# A nanobody against a Rhizobium toxin

The target was a toxin from Rhizobium, possibly a single domain of it.

Target sequence: MSYRLTRRAADNIREIYRRGTEIFGEAQAEAYHLHLEYVFELIADNPQISPERTEITPPARVHPAGSHLVIYRLKDNGDVIIIAVPNARADWQDNFG

Starting nanobody, numbered sequentially along the chain: QVQLQESGGGLVQPGGSLRLSCAASGSISKNGIMGWYRQTPGNQRELVATINYNGFTYYADSLKGRFTISRENAENTVYLQMNSLKPEDTAIYYCKYMVRINAYTRESYWGQGTQVTVSS

Predicted structure:
Amino acid sequence: MSYRLTRRAADNIREIYRRGTEIFGEAQAEAYHLHLEYVFELIADNPQISPERTEITPPARVHPAGSHLVIYRLKDNGDVIIIAVPNARADWQDNFG
Amino acid sequence: QVQLQESGGGLVQPGGSLRLSCAASGSISKNGIMGWYRQTPGNQRELVATINYNGFTYYADSLKGRFTISRENAENTVYLQMNSLKPEDTAIYYCKYMVRINAYTRESYWGQGTQVTVSS
């Protein structure tokens, strides 16, 4: 199984790293980035690890990663698309409904 | 093309130590992440540790500081120092290299694995 990132997800990851570096320093930001990459790989290897949330429009799957969420969906061929990586406490659902 | 060769596995008594090595051949990118995973029969591979080109690391939460990942960039080699080994550490240990092809796409390579057996 493989995964791809949308532009939104890639932008989210870049901003997470930038702000993490400013607030916590390079070491913490790099460790957190490695954690995010691991979670993406876990999802790609186990695409149905999180259930589909139909209250989201369009329906998507949501998996936690540290202080963030990984919003993803499955393509018909089983490949994973990482749609967004919002902060878990933000009003992220406003961008999906 | 990247190929990975693990070594250093074997039989060890509880409380013992082993050092695993993974030599990478081919073009190794500064954007690459190397790591160690392990697998027991009937289970999925699980993360042990990863390390990026600059030496920053991430460890699975289940580790209690017994394992240390390191790398030698001049030799394209990554190591896993395993101390205070327990029978539950018995597994096939796999090396992985993952590289970012572009902002959206990753590519991964796996070694063939090396067996670690912890038993009295």

All structures and binding outcomes here came from computed predictions, not measurements.

## Central contacts of CDR3 and CDR2

The first step, M98L in the binder's CDR3, was predicted to leave affinity about the same. Methionine had packed against target E37, whereas leucine leaned on target E41. One hydrophobic contact apparently stood in for another, and the starting sequence remained the best design so far.

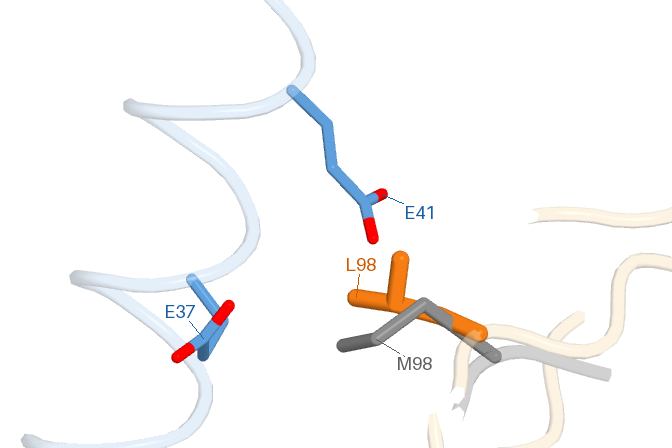
M98L beside target E37 and E41, with the old side chain gray, the new one orange and target residues blue. These views use one predicted model apiece and draw its polar contacts as dashes; the text counts only contacts that most of the models share.

Versus the starting design, the CDR2 variant F56H was probably the weaker binder. Phenylalanine had lain across target E26, A27 and E30, while the histidine variant could not be placed reliably. A smaller, more polar ring may have covered that helical surface less well, so F56 stayed.

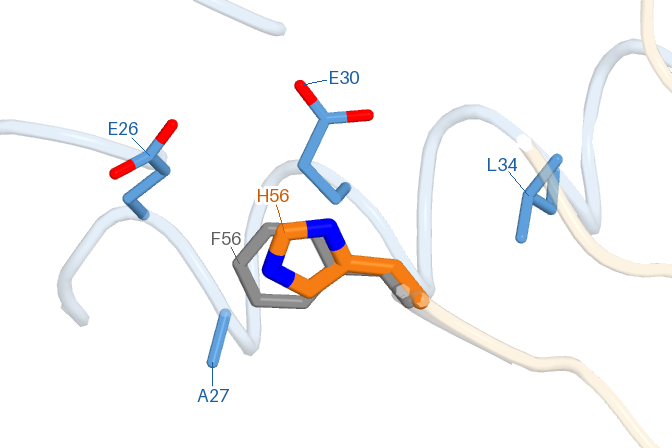
F56H with target E26, A27, E30 and L34.

The CDR3 variant R106Y showed greatly reduced binding in the prediction. Arginine had packed on and hydrogen-bonded to target Y3 while forming a salt bridge with target E37, tying a strand of the toxin to a helix. Tyrosine could not supply the charge, and no dependable pose emerged.

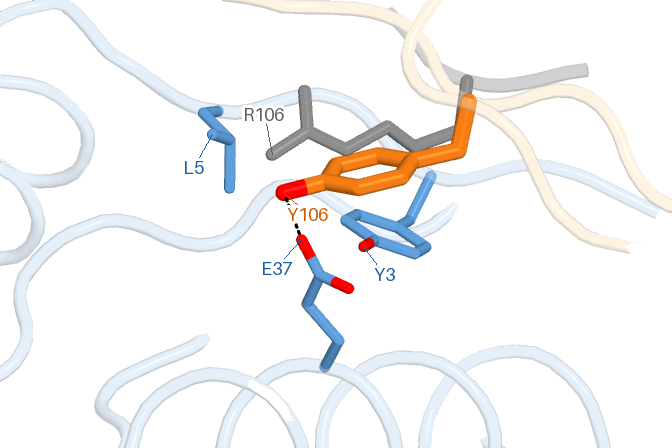
R106Y with target Y3, L5 and E37.

All told, R106W was also expected to bind far more weakly. Tryptophan offered a broad surface for target Y3 but no positive charge for target E37, and the complex was again uncertain. The two replacements suggested that aromatic packing could not substitute for arginine, which was kept.

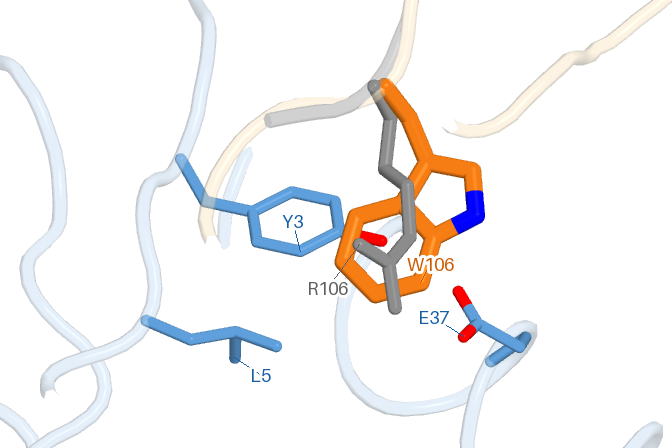
R106W laid onto the earlier design's pose, with target Y3, L5 and E37.

## The aromatic residues and their neighbors

Modelled engagement of the target by T57K/Y58K/K96D/Y104T persisted essentially unchanged. Binder Y58 had contacted target L34 and H35, K96 had paired with target E41, and Y104 had lain along target L5 to A10, while T57 only grazed the helix. None of the new residues made a stable contact, and the nanobody adopted another pose. The tie therefore said little about the original interface, and the variant was set aside.

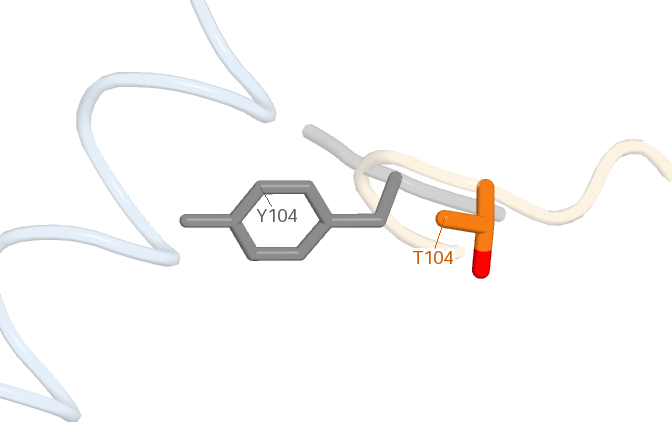
Y104T, with the old binder laid onto the new pose and no target residue near enough to draw.

For predicted binding, F56Y/T57F in CDR2 was inconsequential. Tyrosine preserved the packing on target E26, A27 and E30 and added a hydrogen bond to E26, perhaps worth little where water could compete for it. Phenylalanine at 57 only brushed target A31 and L34, as threonine had. Neither replacement was taken forward here.

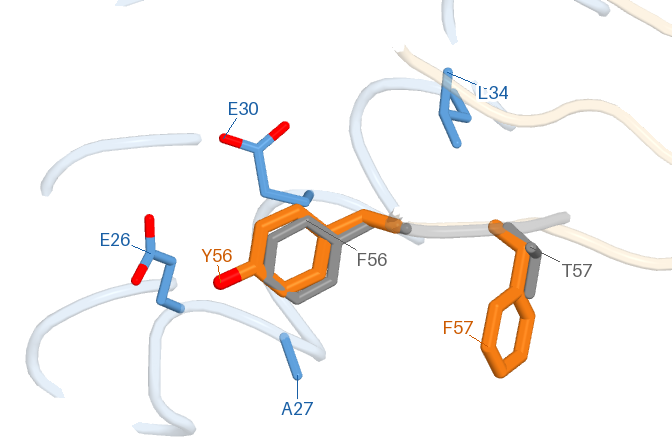
F56Y/T57F with target E26, A27, E30 and L34.

Incorporating N52R/A103V/Y104M/R106I was predicted to reduce affinity sharply. Binder N52 had hydrogen-bonded to target E30, A103 had made only glancing contacts, and Y104 and R106 had held the target's N-terminal strand. With no trustworthy pose, the damage could not be apportioned, though losing R106 was a plausible cause. The starting design still led.

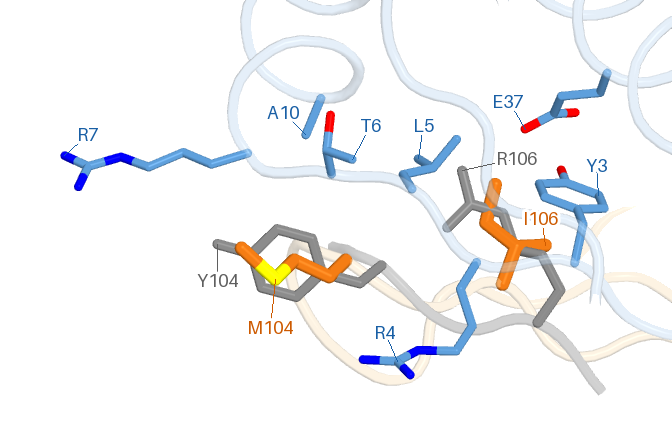
Y104M/R106I with target Y3 through R7, A10 and E37.

## The acidic helix face and the N-terminal strand

Versus the starting design, N54R/M98L was probably the stronger binder. In CDR2, N54 had made no lasting contact, but arginine reached target E26 and E30 and formed salt bridges with both. Binder L98 again shifted to target E41, and framework Y37 lost its hydrogen bond to that glutamate. Since M98L alone had been neutral, the gain most likely came from placing a long cation beside two carboxylates. This became the best design so far.

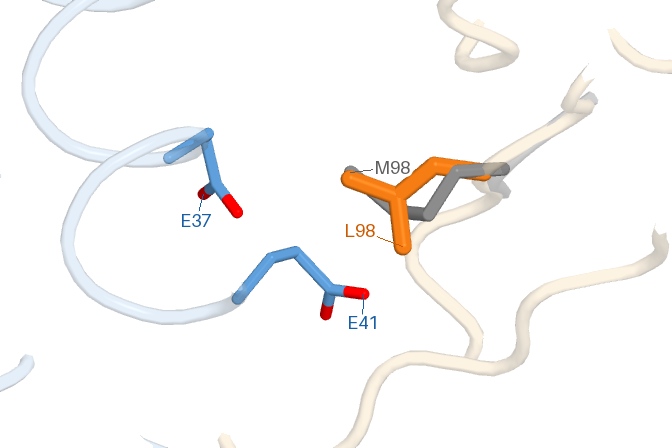
M98L with target E37 and E41.

The I33V/Y104I variant showed reduced binding in the model. In CDR1, the shorter valine retained target L34 but lost target E37. Isoleucine at 104 kept the backbone hydrogen bond and packing with target L5, yet gave up target T6, R7 and A10. Binder L98 and R100 picked up contacts nearby, apparently too little to offset the lost surface, and the pair was dropped.

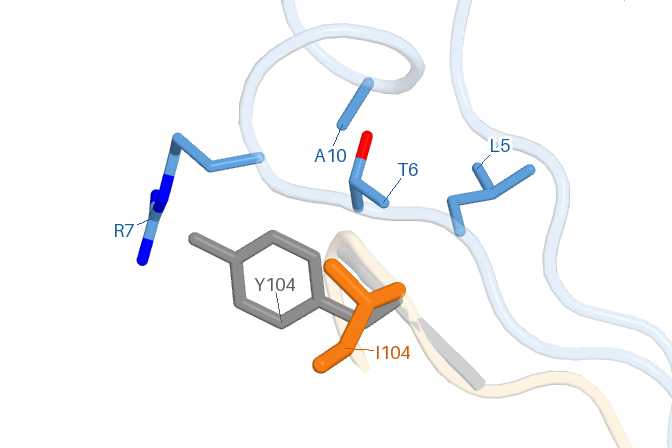
Y104I with target L5, T6, R7 and A10.

All told, F56E/Y58D/K96R/R106W was expected to bind far more weakly, and its pose was unresolved. Two CDR2 rings that had packed along the target helix became acids, facing a surface already bearing target E26 and E30. Repulsion was plausible, and K96R at least conserved the charge opposite target E41, but R106W had been very damaging even alone. The set was discarded.

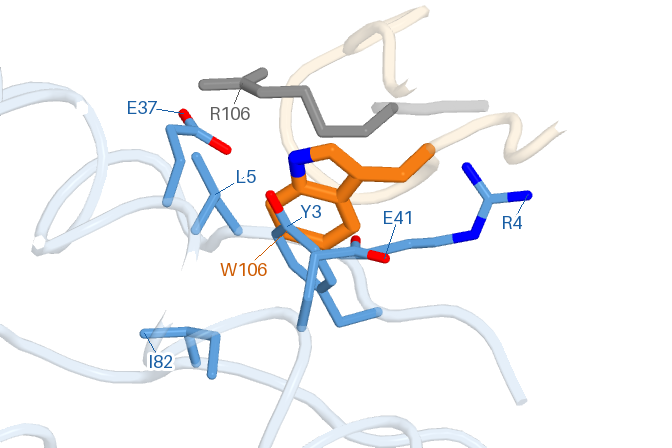
R106W laid onto the earlier design's pose, with target Y3, R4, L5, E37, E41 and I82.

Predicted engagement by R54I/F56P/Y104L/S108A waned markedly. These replacements removed the salt bridges from binder R54 to target E26 and E30, along with the rings at 56 and 104; S108 had only skimmed target E41. No convincing complex remained to show which loss mattered most, and the N54R/M98L design stood.

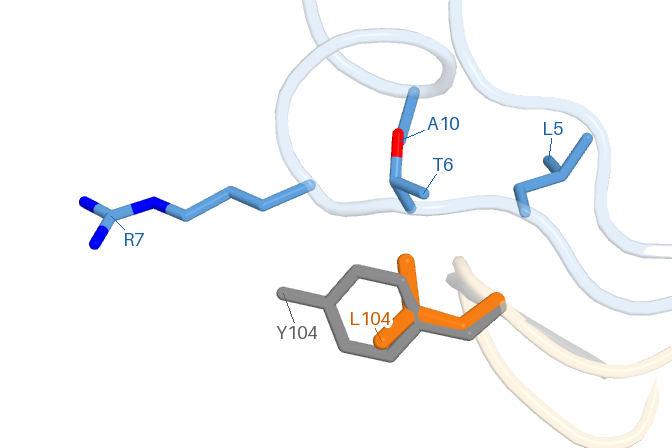
Y104L with target L5, T6, R7 and A10.

For computed binding, F56Y/Y58R/Y104T/R106Y was very harmful. Tyrosine at 56 had been tolerated before, but the other replacements removed the ring resting on target L34, H35 and Y38, the ring beside target A10, and the charge paired with target E37. The pose was unreliable. R106Y might have sufficed to explain the decline, and nothing was retained.

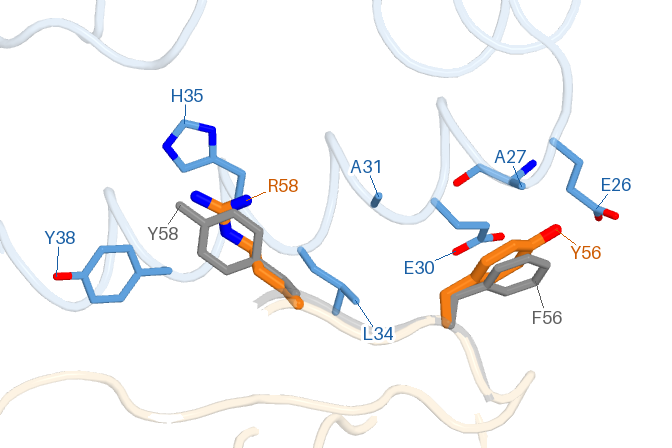
F56Y/Y58R laid onto the earlier design's pose, with target E26, A27, E30, A31, L34, H35 and Y38.

Incorporating E107T in CDR3 was predicted to boost affinity. Glutamate had found no stable partner, whereas threonine packed against target S2. Binder Y37 also gained packing on target Y38, and L98 on target E37. Threonine favors extended backbone, so it may have steadied this segment alongside the target strand; shedding a negative charge near an acidic surface could also have helped. E107T joined the best design so far.

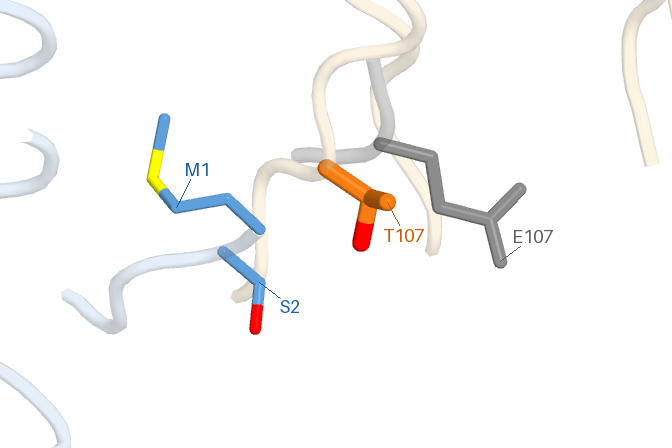
E107T with target M1 and S2.

## The CDR3 tip and the helical contacts

Versus the best design so far, F56Y/V99A/I101P/A103E was probably a much stronger binder. Binder A103 had scarcely reached target L5, but glutamate formed a salt bridge with target R14, and Y56 added its hydrogen bond to target E26. Positions 99 and 101 made no steady contact before or after, although proline may have stiffened the loop.

Binder R100 now hydrogen-bonded to target H33 and paired with target E37, and Y58 gained packing on target Y38, while Y104 and T107 lost some packing on the strand. New charge pairs and a reshaped CDR3 offered a reasonable explanation, without singling out one replacement. All four were carried forward.

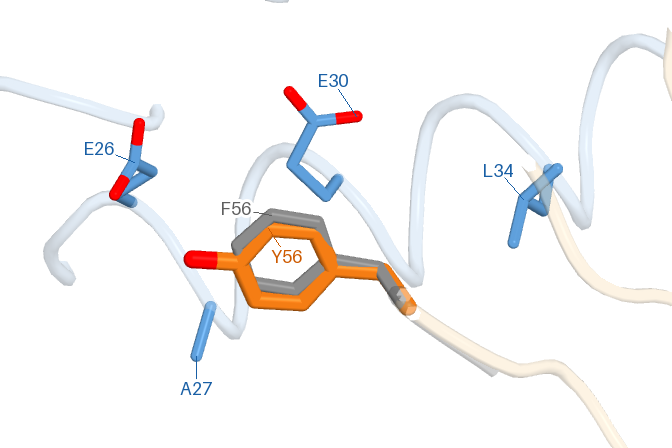
F56Y with target E26, A27, E30 and L34.

The reversion Y56F showed essentially unchanged predicted binding. The hydrogen bond to target E26 disappeared, as did binder Y58's packing on target Y38, but the ring still covered target E26, A27 and E30. The hydroxyl thus seemed dispensable, which pointed to the three CDR3 replacements as the source of the preceding gain. Y56 stayed.

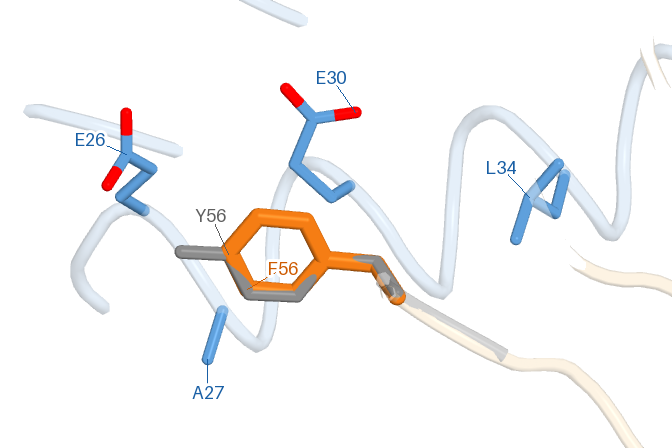
Y56F with target E26, A27, E30 and L34.

All told, the CDR2 variant N52V was expected to bind no differently. It traded a hydrogen bond to target E30 for hydrophobic packing on target L34. Binder Y104 regained packing on target L5, while R54 lost its bridge to target E30 and Y58 its contact with target Y38. The exchanges apparently balanced, and N52 was kept.

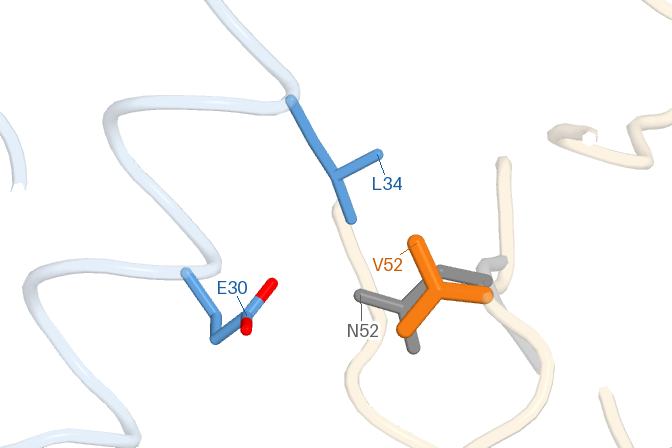
N52V with target E30 and L34.

Modelled engagement by Y58F/K96P waned. Phenylalanine preserved the packing on target L34, H35 and Y38 but could not hydrogen-bond to H35. Proline abolished the lysine's packing and salt bridge with target E41 and may have strained the base of CDR3. A new bridge from binder R45 to target D45 did not appear to compensate. Either replacement could have been responsible, and neither was adopted.

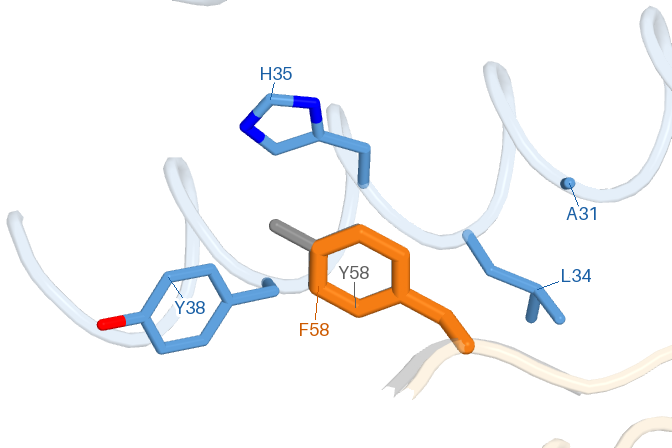
Y58F with target A31, L34, H35 and Y38.

For predicted binding, T50M/Y56I/R106F/S108V was very harmful. Binder M50 reached target Y38, V108 added packing on target E41, and I56 shifted from target E26 toward A31 and L34. F106 kept the backbone hydrogen bond to target Y3 and the packing on Y3 and L5, but the salt bridge to target E37 was gone, as was binder R100's hydrogen bond to target H33. Although not isolated here, the lost charge at 106 fitted the earlier steps. The variant was dropped.

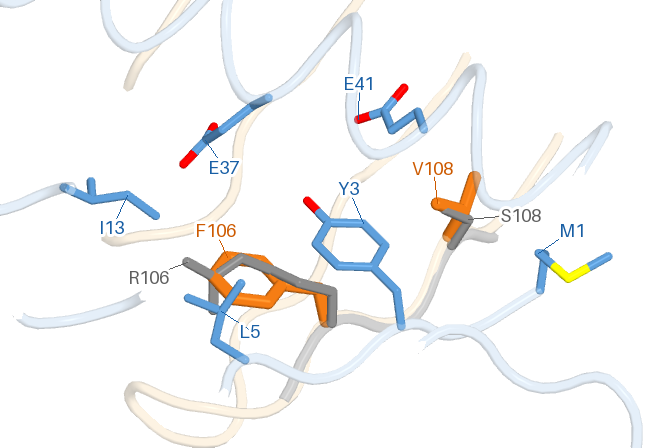
R106F/S108V with target M1, Y3, L5, I13, E37 and E41.

Incorporating I33Y in CDR1 was predicted to reduce affinity. Tyrosine kept the isoleucine's contacts with target L34 and E37 and added packing and a hydrogen bond with target H33, while binder R106 gained packing on target E37. The contacts did not explain the decline, though crowding by the larger ring was possible. Binder I33 was retained.

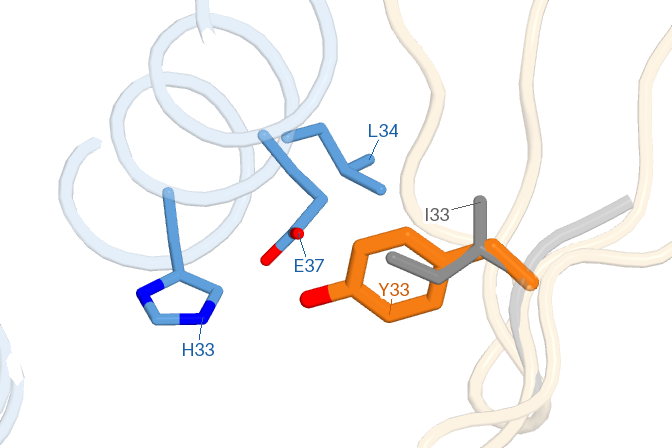
I33Y with target H33, L34 and E37.

## The interface as a whole

The best design overall carried N54R/F56Y/M98L/V99A/I101P/A103E/E107T. It had a confidently modelled interface and was predicted to bind far better than the starting nanobody.

Final sequence: QVQLQESGGGLVQPGGSLRLSCAASGSISKNGIMGWYRQTPGNQRELVATINYRGYTYYADSLKGRFTISRENAENTVYLQMNSLKPEDTAIYYCKYLARPNEYTRTSYWGQGTQVTVSS

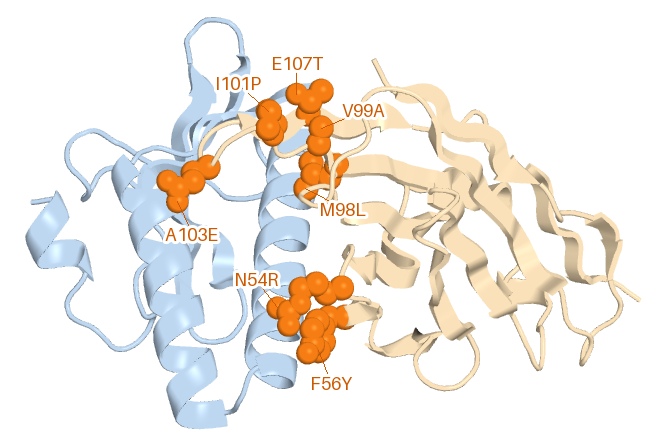
The final complex, with the target pale blue, the binder pale orange and side chains that differ from the start as orange spheres.

The predictions favored positive charge along the target's acidic helix: binder R54 facing target E26 and E30, R100 and R106 facing target E37, and K96 facing target E41. R106 had the clearest support, since every variant lacking it fared far worse. They also favored a CDR3 running alongside the target's N-terminal strand, with backbone hydrogen bonds from binder 104, 106 and 108 and threonine at 107. The CDR3 tip did best with A99, P101 and an acidic E103 opposite target R14, a combination only tested together.

For packing, the models preferred phenylalanine or tyrosine at binder 56 and isoleucine at 33. Tyrosines at 58 and 104 seemed worth keeping, although they were never replaced alone. Position 52 accepted asparagine or valine, and 98 methionine or leucine. The predictions argued against uncharged residues at 106, histidine at 56, tyrosine at 33 and, less certainly, acids in CDR2 or proline at 96. Extra contacts alone were no guarantee of stronger predicted binding.